Designing a minibinder against the hydrogenase maturation factor HypA

The binder covered a surface with two parts: an exposed strand edge, and a neighbouring group of helices with both greasy and polar side chains. This surface belonged to HypA from a Marinimicrobia bacterium, possibly represented here by a single domain. All structures and outcomes were computed, so each change in binding is a prediction and not a measurement.

Target sequence: MHELQIAQNIITIINEELEKNNRTEKVRDVVFVAGRMRAIIPETLTFSFDVQKKEHRQLSDANLTIREVDIIIQCRDCGAQHSIDEPTFHCKKCLSTNIEIKSGNELYVDCVELFDGNEEKG

Starting binder, 65 residues: NKKIIIPLKKFASKGSKGAKKMTRKELEKVKNMLIELALEVRGKDPKKMRIIFRLLDQVEELMSQ

Structure prediction before any mutation:
């Protein structure tokens, strides 16, 4: 997944939601959740968002907040749960490959915060 | 003081609902902005230059589709 395309997708999602809800306020903050399995470089995504947002009036002053989610696996055989830094999908306790991925594959816009009508203008 | 928060929980993956391909016109505009930023930061910020080059590579890949 390219950070350039992800930033565009974030903008599209937000613009569509604001239109659907008849909101004309400018966006102050965007909370984006990215699982570490996605291998997104946060600085690259933020930079891409900052470049692309300038073409969208409601987003031109928005700040992107990225929340990274660790890779958590749970063994279906012994029940052990592990946080892993790399996608090595076996249980550290019993070496089983019968595991469930509990987190780390997220890729979504969680919420947006809007400016109050007169609070901050950019 | 009032905060207006719109909960979304909308997936931003390629090919997901809400995802749209960037047009060639959009890609060219972003490319031009990246080139201008690269000229501005050349020799001043190696980290930003690496980010800009990564994004320019992505622009070229998307244009070839």
């Amino acid at each position: 997944m390219h950070e350039l395309q992800i930033a565009q997708n974030i903008i599209t999602i937000i613009n569509e939601e604001l239109e659907k809800n008849n909101r004309t306020e400018k966006v102050r903050d965007v909370v984006f959740v990215a699982g570490r399995m996605r291998a997104i470089i946060p600085e690259t995504l933020t930079f891409s968002f900052d470049v692309q947002k300038k073409e969208h009036r409601q987003l031109s002053d928005a700040n992107l907040t990225i929340r990274e989610v660790d890779i958590i696996i749970q063994c279906r055989d012994c029940g052990a749960q592990h946080s892993i830094d790399e996608p090595t999908f076996h249980c550290k306790k019993c070496l089983s490959t019968n595991i469930e991925i509990k987190s780390g594959n997220e890729l979504y816009v969680d919420c947006v915060e809007l400016f109050d009508g007169n609070e901050e203008k950019g | 003081n009032k905060k207006i928060i719109i909960p979304l929980k909308k997936f931003a993956s390629k090919g997901s609902k809400g995802a749209k391909k960037m047009t060639r016109k959009e890609l060219e505009k972003v490319k031009n902005m990246l080139i201008e930023l690269a000229l501005e930061v050349r020799g001043k910020d190696p980290k930003k230059m690496r980010i800009i080059f990564r994004l320019l590579d992505q622009v070229e890949e998307l244009m070839s589709q």

The binder's two short strands paired with the target's backbone between L107 and L114. A loop then passed the target's N9 and Q5, and two helices covered its L4, T44, F47 and V51. Each round mutated the binder and compared the result with the parent sequence, the best design up to that point.

The first round combined K to R at position 9, in the second strand, with I to A at position 51, in the second helix. Predicted affinity was lower. K9 had rested against the target's Y108 and made backbone hydrogen bonds to V109 and D110, while I51 had contacted the target's E43, T44 and F47. The variant could not be placed reliably. Alanine may have left a gap at the helical face, but neither mutation was tested alone.

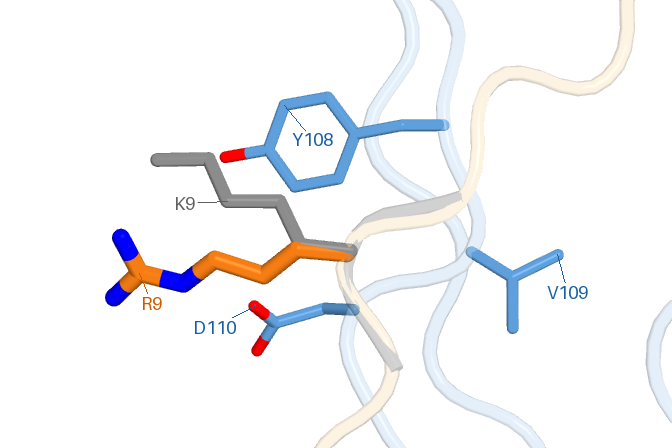
K to R at position 9 near the target's Y108, V109 and D110, with the old side chain gray, the new one orange and target residues blue. Here and below, any dashes link polar atoms that lie close in one sampled model; a bond that most other predictions lack is treated as absent in the text.

Round 2 changed R to W at position 54, in the second helix, and the modelled interface deteriorated. Arginine had formed a salt bridge with the target's E3 and lain against I41 and T44. No dependable arrangement emerged for tryptophan, which lacks both the charge and the flexibility that probably suited this spot.

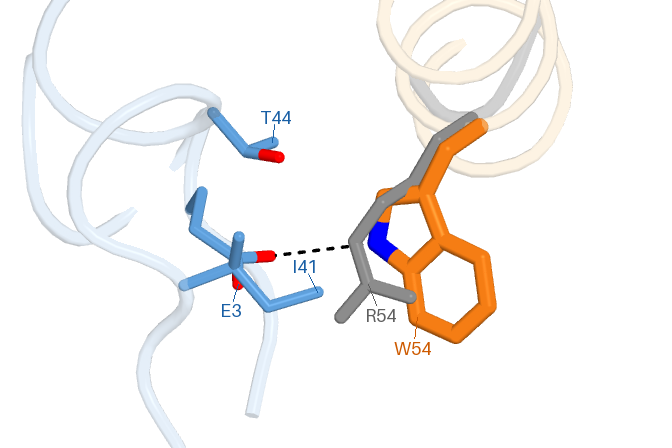
R to W at position 54, with the target's E3, I41 and T44.

In round 3, L to Q at position 27 came with L to F at position 55, and predicted affinity was far lower. L27, in the first helix, had only grazed the target's L4, whereas L55, in the second, had nestled among the target's L4, T44, F47 and S48. The variant's placement was uncertain. Crowding at 55 was plausible, though this round could not separate the mutations.

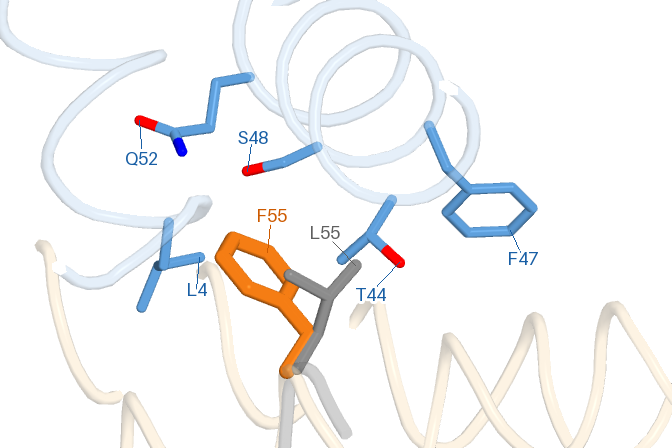
L to F at position 55 among the target's L4, T44, F47, S48 and Q52, with the variant overlaid on the earlier design's pose.

Round 4, I to W at position 52, was predicted to diminish binding. This second-helix isoleucine had leaned on the target's F47. Tryptophan yielded no trustworthy model of the complex, perhaps because its broad rings did not fit beside that phenylalanine.

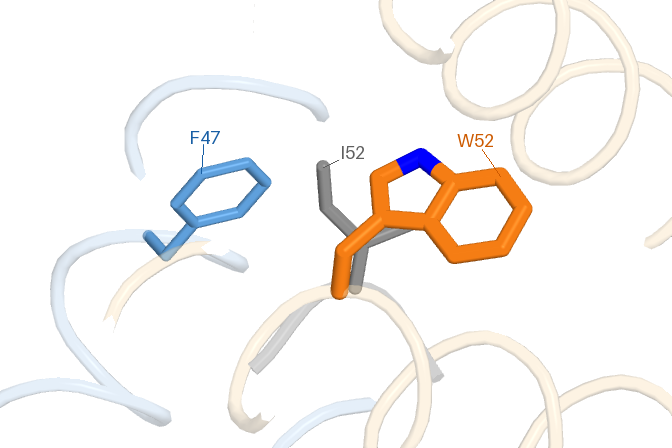
I to W at position 52, beside the target's F47.

Round 5 tried I to F at position 51, and predicted affinity was lower. Isoleucine's contacts with the target's E43, T44 and F47 gave way to an unresolved binding arrangement. Both side chains are hydrophobic, so size or shape was the likelier difficulty.

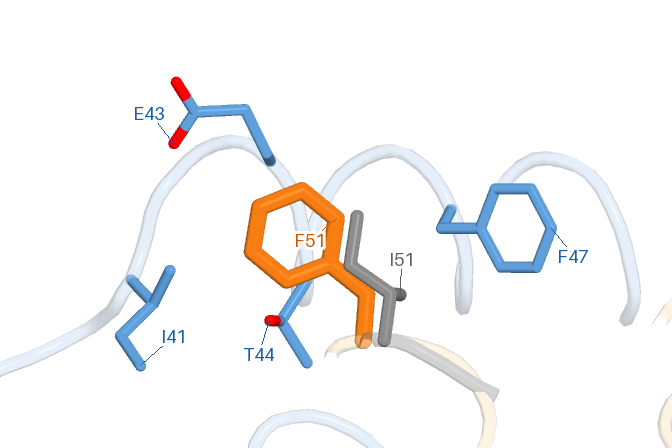
I to F at position 51, with the target's I41, E43, T44 and F47.

Round 6 made two loop mutations, K to R at position 3 and K to P at position 14, and the modelled interface improved. K3 had simply touched the target's E113, while R3 formed a salt bridge with it. K14 had lacked a consistent partner, while P14 lay against the target's M1 and Q5. Elsewhere, the binder's F11 lost contact with the target's Y108. The charge pair, the proline's packing or a stiffer loop could each have helped. Both mutations entered the parent sequence.

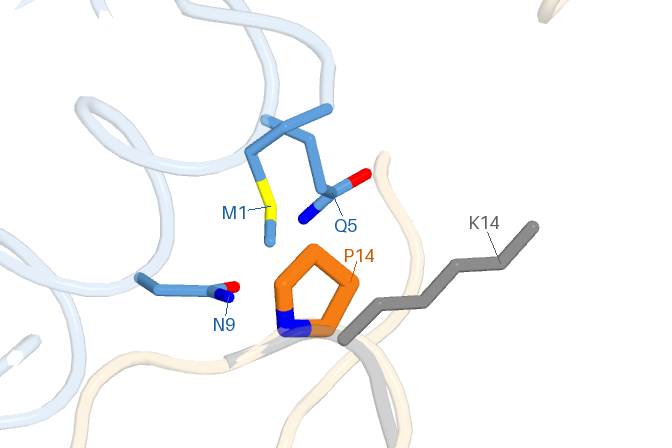
K to P at position 14, with the target's M1, Q5 and N9.

With L to V at position 55 in round 7, predicted affinity was lower. Leucine had reached the target's L4, T44, F47 and S48, but valine retained only F47, suggesting it was too short to fill the site. The binder's L62 gained contact with the target's Q5, while the binder's K20 lost its backbone hydrogen bond to that residue.

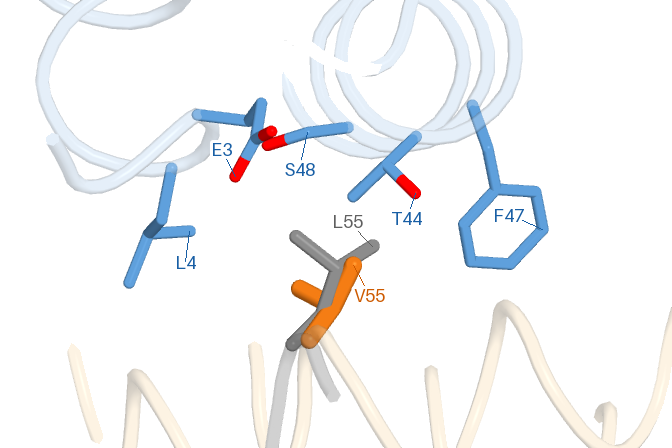
L to V at position 55, with the target's E3, L4, T44, F47 and S48.

Round 8 changed P to S at position 7, in the first strand, and predicted affinity was essentially unchanged. Both residues merely brushed the target's D110 and C111, so this side chain probably contributed little. The parent sequence kept proline.

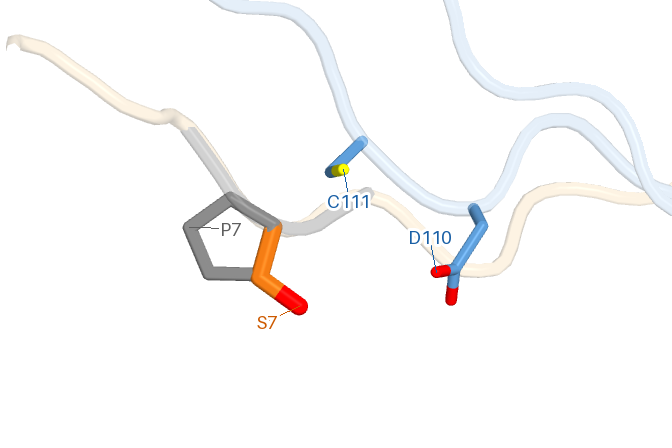
P to S at position 7, near the target's D110 and C111.

In round 9, I to A at position 52 made the modelled interface deteriorate. Isoleucine's contact with the target's F47 disappeared, and alanine found no lasting replacement. Together with the tryptophan result, this suggested a preference for a medium-sized hydrophobic residue.

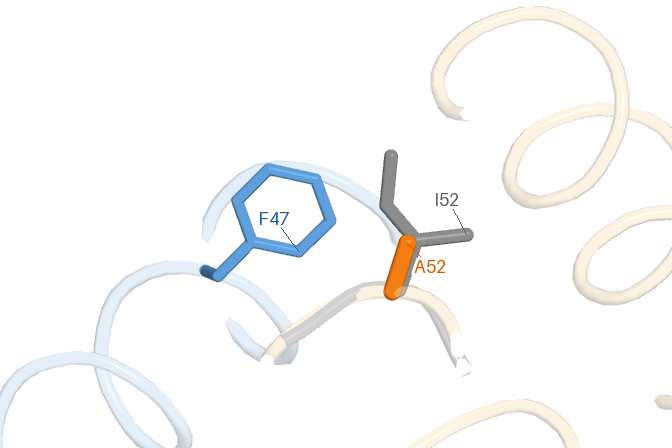
I to A at position 52, beside the target's F47.

L to Q at position 55, in round 10, was predicted to diminish binding sharply. Where leucine had sat among the target's L4, T44, F47 and S48, glutamine gave no reliable complex. Although similar in size, it carries an amide, which is costly to bury against greasy side chains without hydrogen-bond partners.

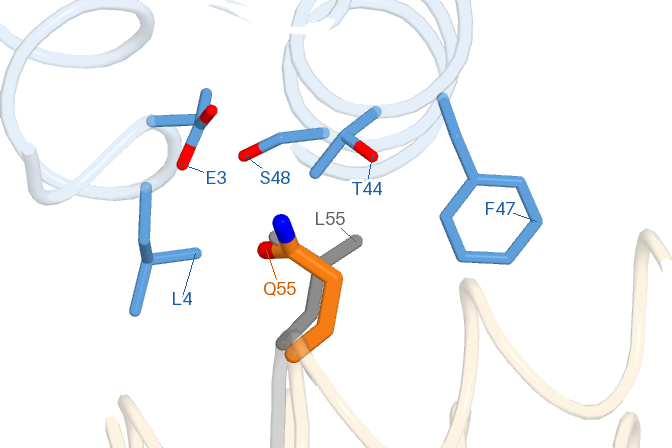
L to Q at position 55, with the target's E3, L4, T44, F47 and S48.

Round 11 made L to F at position 55 on its own, and predicted affinity was much lower. Again the binder could not be positioned with any certainty, so this mutation could do large damage without the change at 27. The hollow between the target's L4 and F47 apparently suited leucine better than a shorter, polar or aromatic side chain.

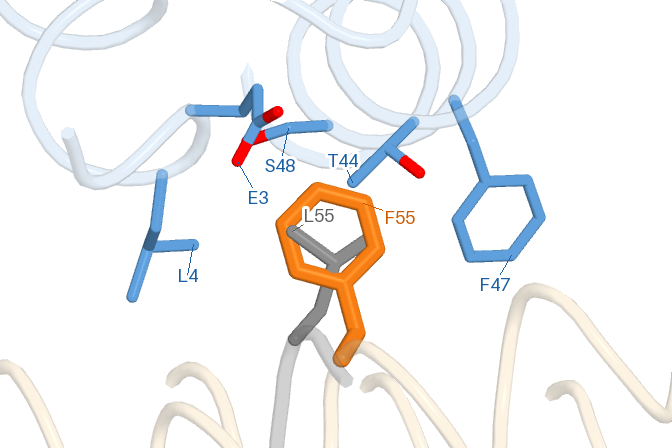
L to F at position 55, with the target's E3, L4, T44, F47 and S48.

In round 12, F to Y at position 11, in the second strand, left the modelled interface about as good as before. Phenylalanine had rested on the target's L107, and tyrosine touched Y108 as well. The added contact brought no evident benefit, and the mutation was not kept.

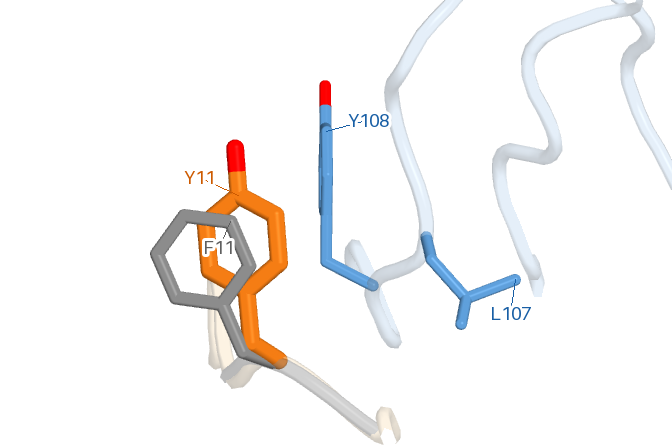
F to Y at position 11, with the target's L107 and Y108.

Predicted affinity was lower after round 13, Q to N at position 58 in the second helix. Both residues touched the target's H2 and L4 and hydrogen bonded to the backbone of E3 and L4. Only glutamine also bonded to the E3 side chain, so its extra methylene probably supplied useful reach.

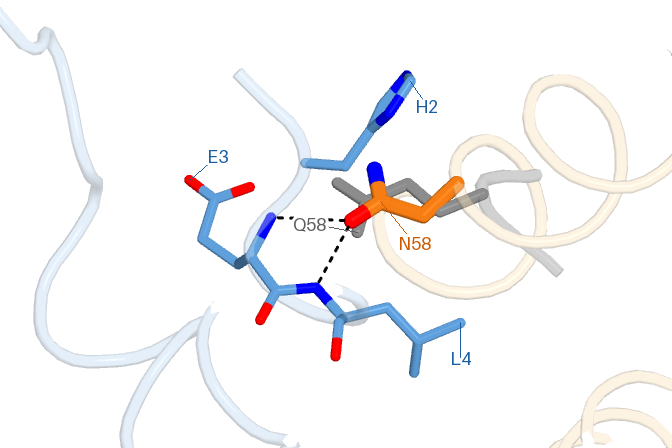
Q to N at position 58, with the target's H2, E3 and L4.

Round 14 introduced I to W at position 51, and the modelled interface deteriorated greatly. Isoleucine had fitted against the target's E43, T44 and F47, but no credible placement was found with tryptophan. The setback exceeded that with phenylalanine, consistent with limited room at this position.

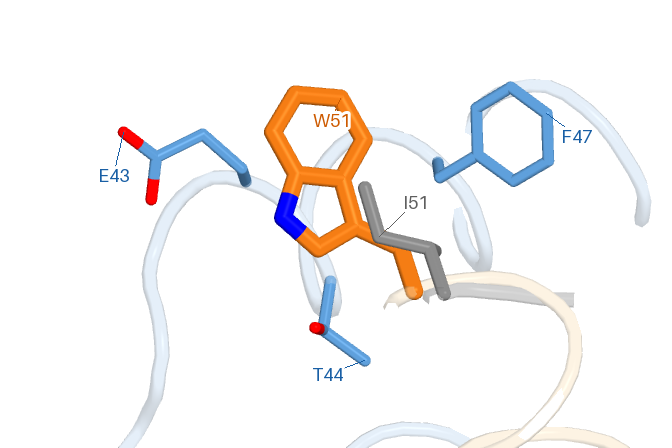
I to W at position 51, with the target's E43, T44 and F47.

Round 15, F to N at position 11, was predicted to boost binding. Phenylalanine's contact with the target's L107 was replaced by only glancing contacts with I13, L107 and Y108, which did not explain the gain. Asparagine may have better suited the backbone where the strand meets the loop, something a swap between aromatic residues would hardly alter. N11 joined the parent sequence.

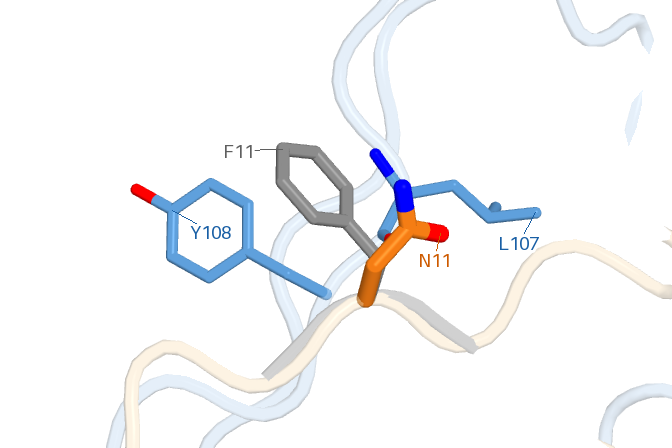
F to N at position 11, with the target's L107 and Y108.

After V to F at position 59 in round 16, predicted affinity was far lower. This second-helix valine had sat against the target's L4, which phenylalanine hardly reached despite its size. The binder's M22 also lost L4, and its K20 lost the backbone hydrogen bond to the target's Q5. The ring seemed to have disturbed the neighbouring loop.

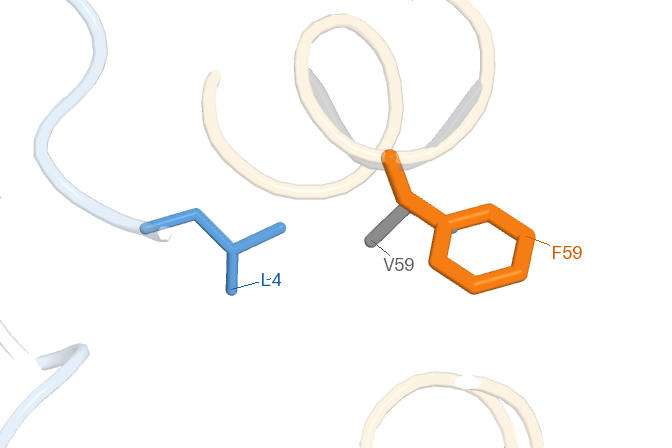
V to F at position 59, beside the target's L4.

Round 17 changed A to V at position 19, in the loop before the first helix, and the modelled interface improved greatly. Alanine had just skimmed the target's N9, whereas valine settled against both N9 and I13. Its added methyl groups probably filled spare space on the target helix, outweighing the loss of a salt bridge between the binder's K20 and the target's E16. V19 was carried forward.

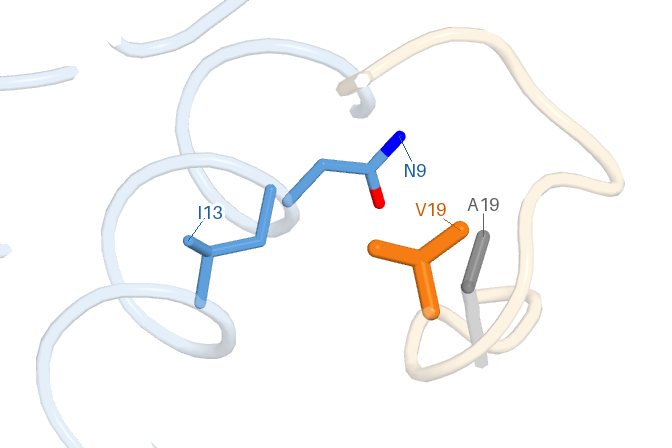
A to V at position 19, with the target's N9 and I13.

In round 18, K to R at position 20 made no appreciable difference to predicted affinity. Both versions of this loop residue hydrogen bonded to the target's Q5 through the backbone, an interaction that needs no particular side chain. Lysine stayed.

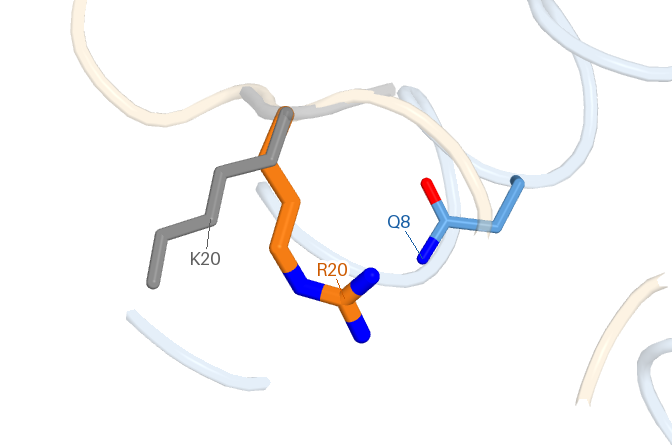
K to R at position 20, near the target's Q8.

The best design overall came from round 17, and its predicted affinity was far higher than that of the start. It carried R3, N11, P14 and V19, and its interface was modelled with confidence.

Final sequence: NKRIIIPLKKNASPGSKGVKKMTRKELEKVKNMLIELALEVRGKDPKKMRIIFRLLDQVEELMSQ

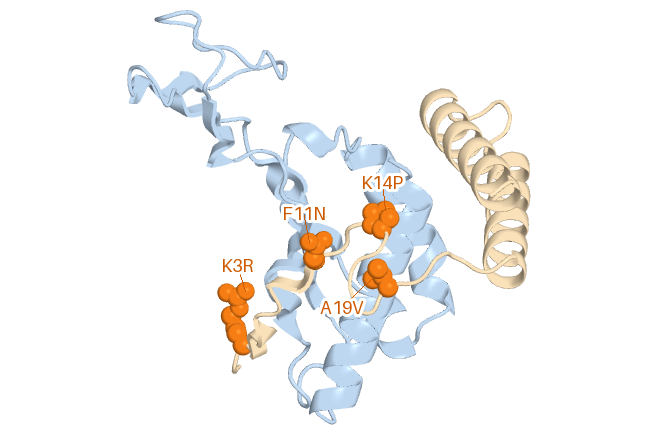
The final complex, with the target pale blue, the binder pale orange and side chains that differ from the start shown as orange spheres.

Taken together, the predictions favored a binder that paired its backbone with the target's L107 to L114 strand and covered the target's L4 and F47 with closely fitting aliphatic side chains: isoleucine at binder positions 51 and 52, leucine at 55 and valine at 59. Aromatic rings were disfavored at all four, as were shortening 52 or 55 and making 55 polar. Near the target's E3, the predictions preferred long polar side chains, arginine at 54 and glutamine at 58.

The modelled gains lay in the binder's loops and at the end of its second strand. They favored a small branched hydrophobic residue at 19 against the target's N9 and I13, asparagine over an aromatic residue at 11 and, as a pair, arginine at 3 facing the target's E113 with proline at 14 near its M1.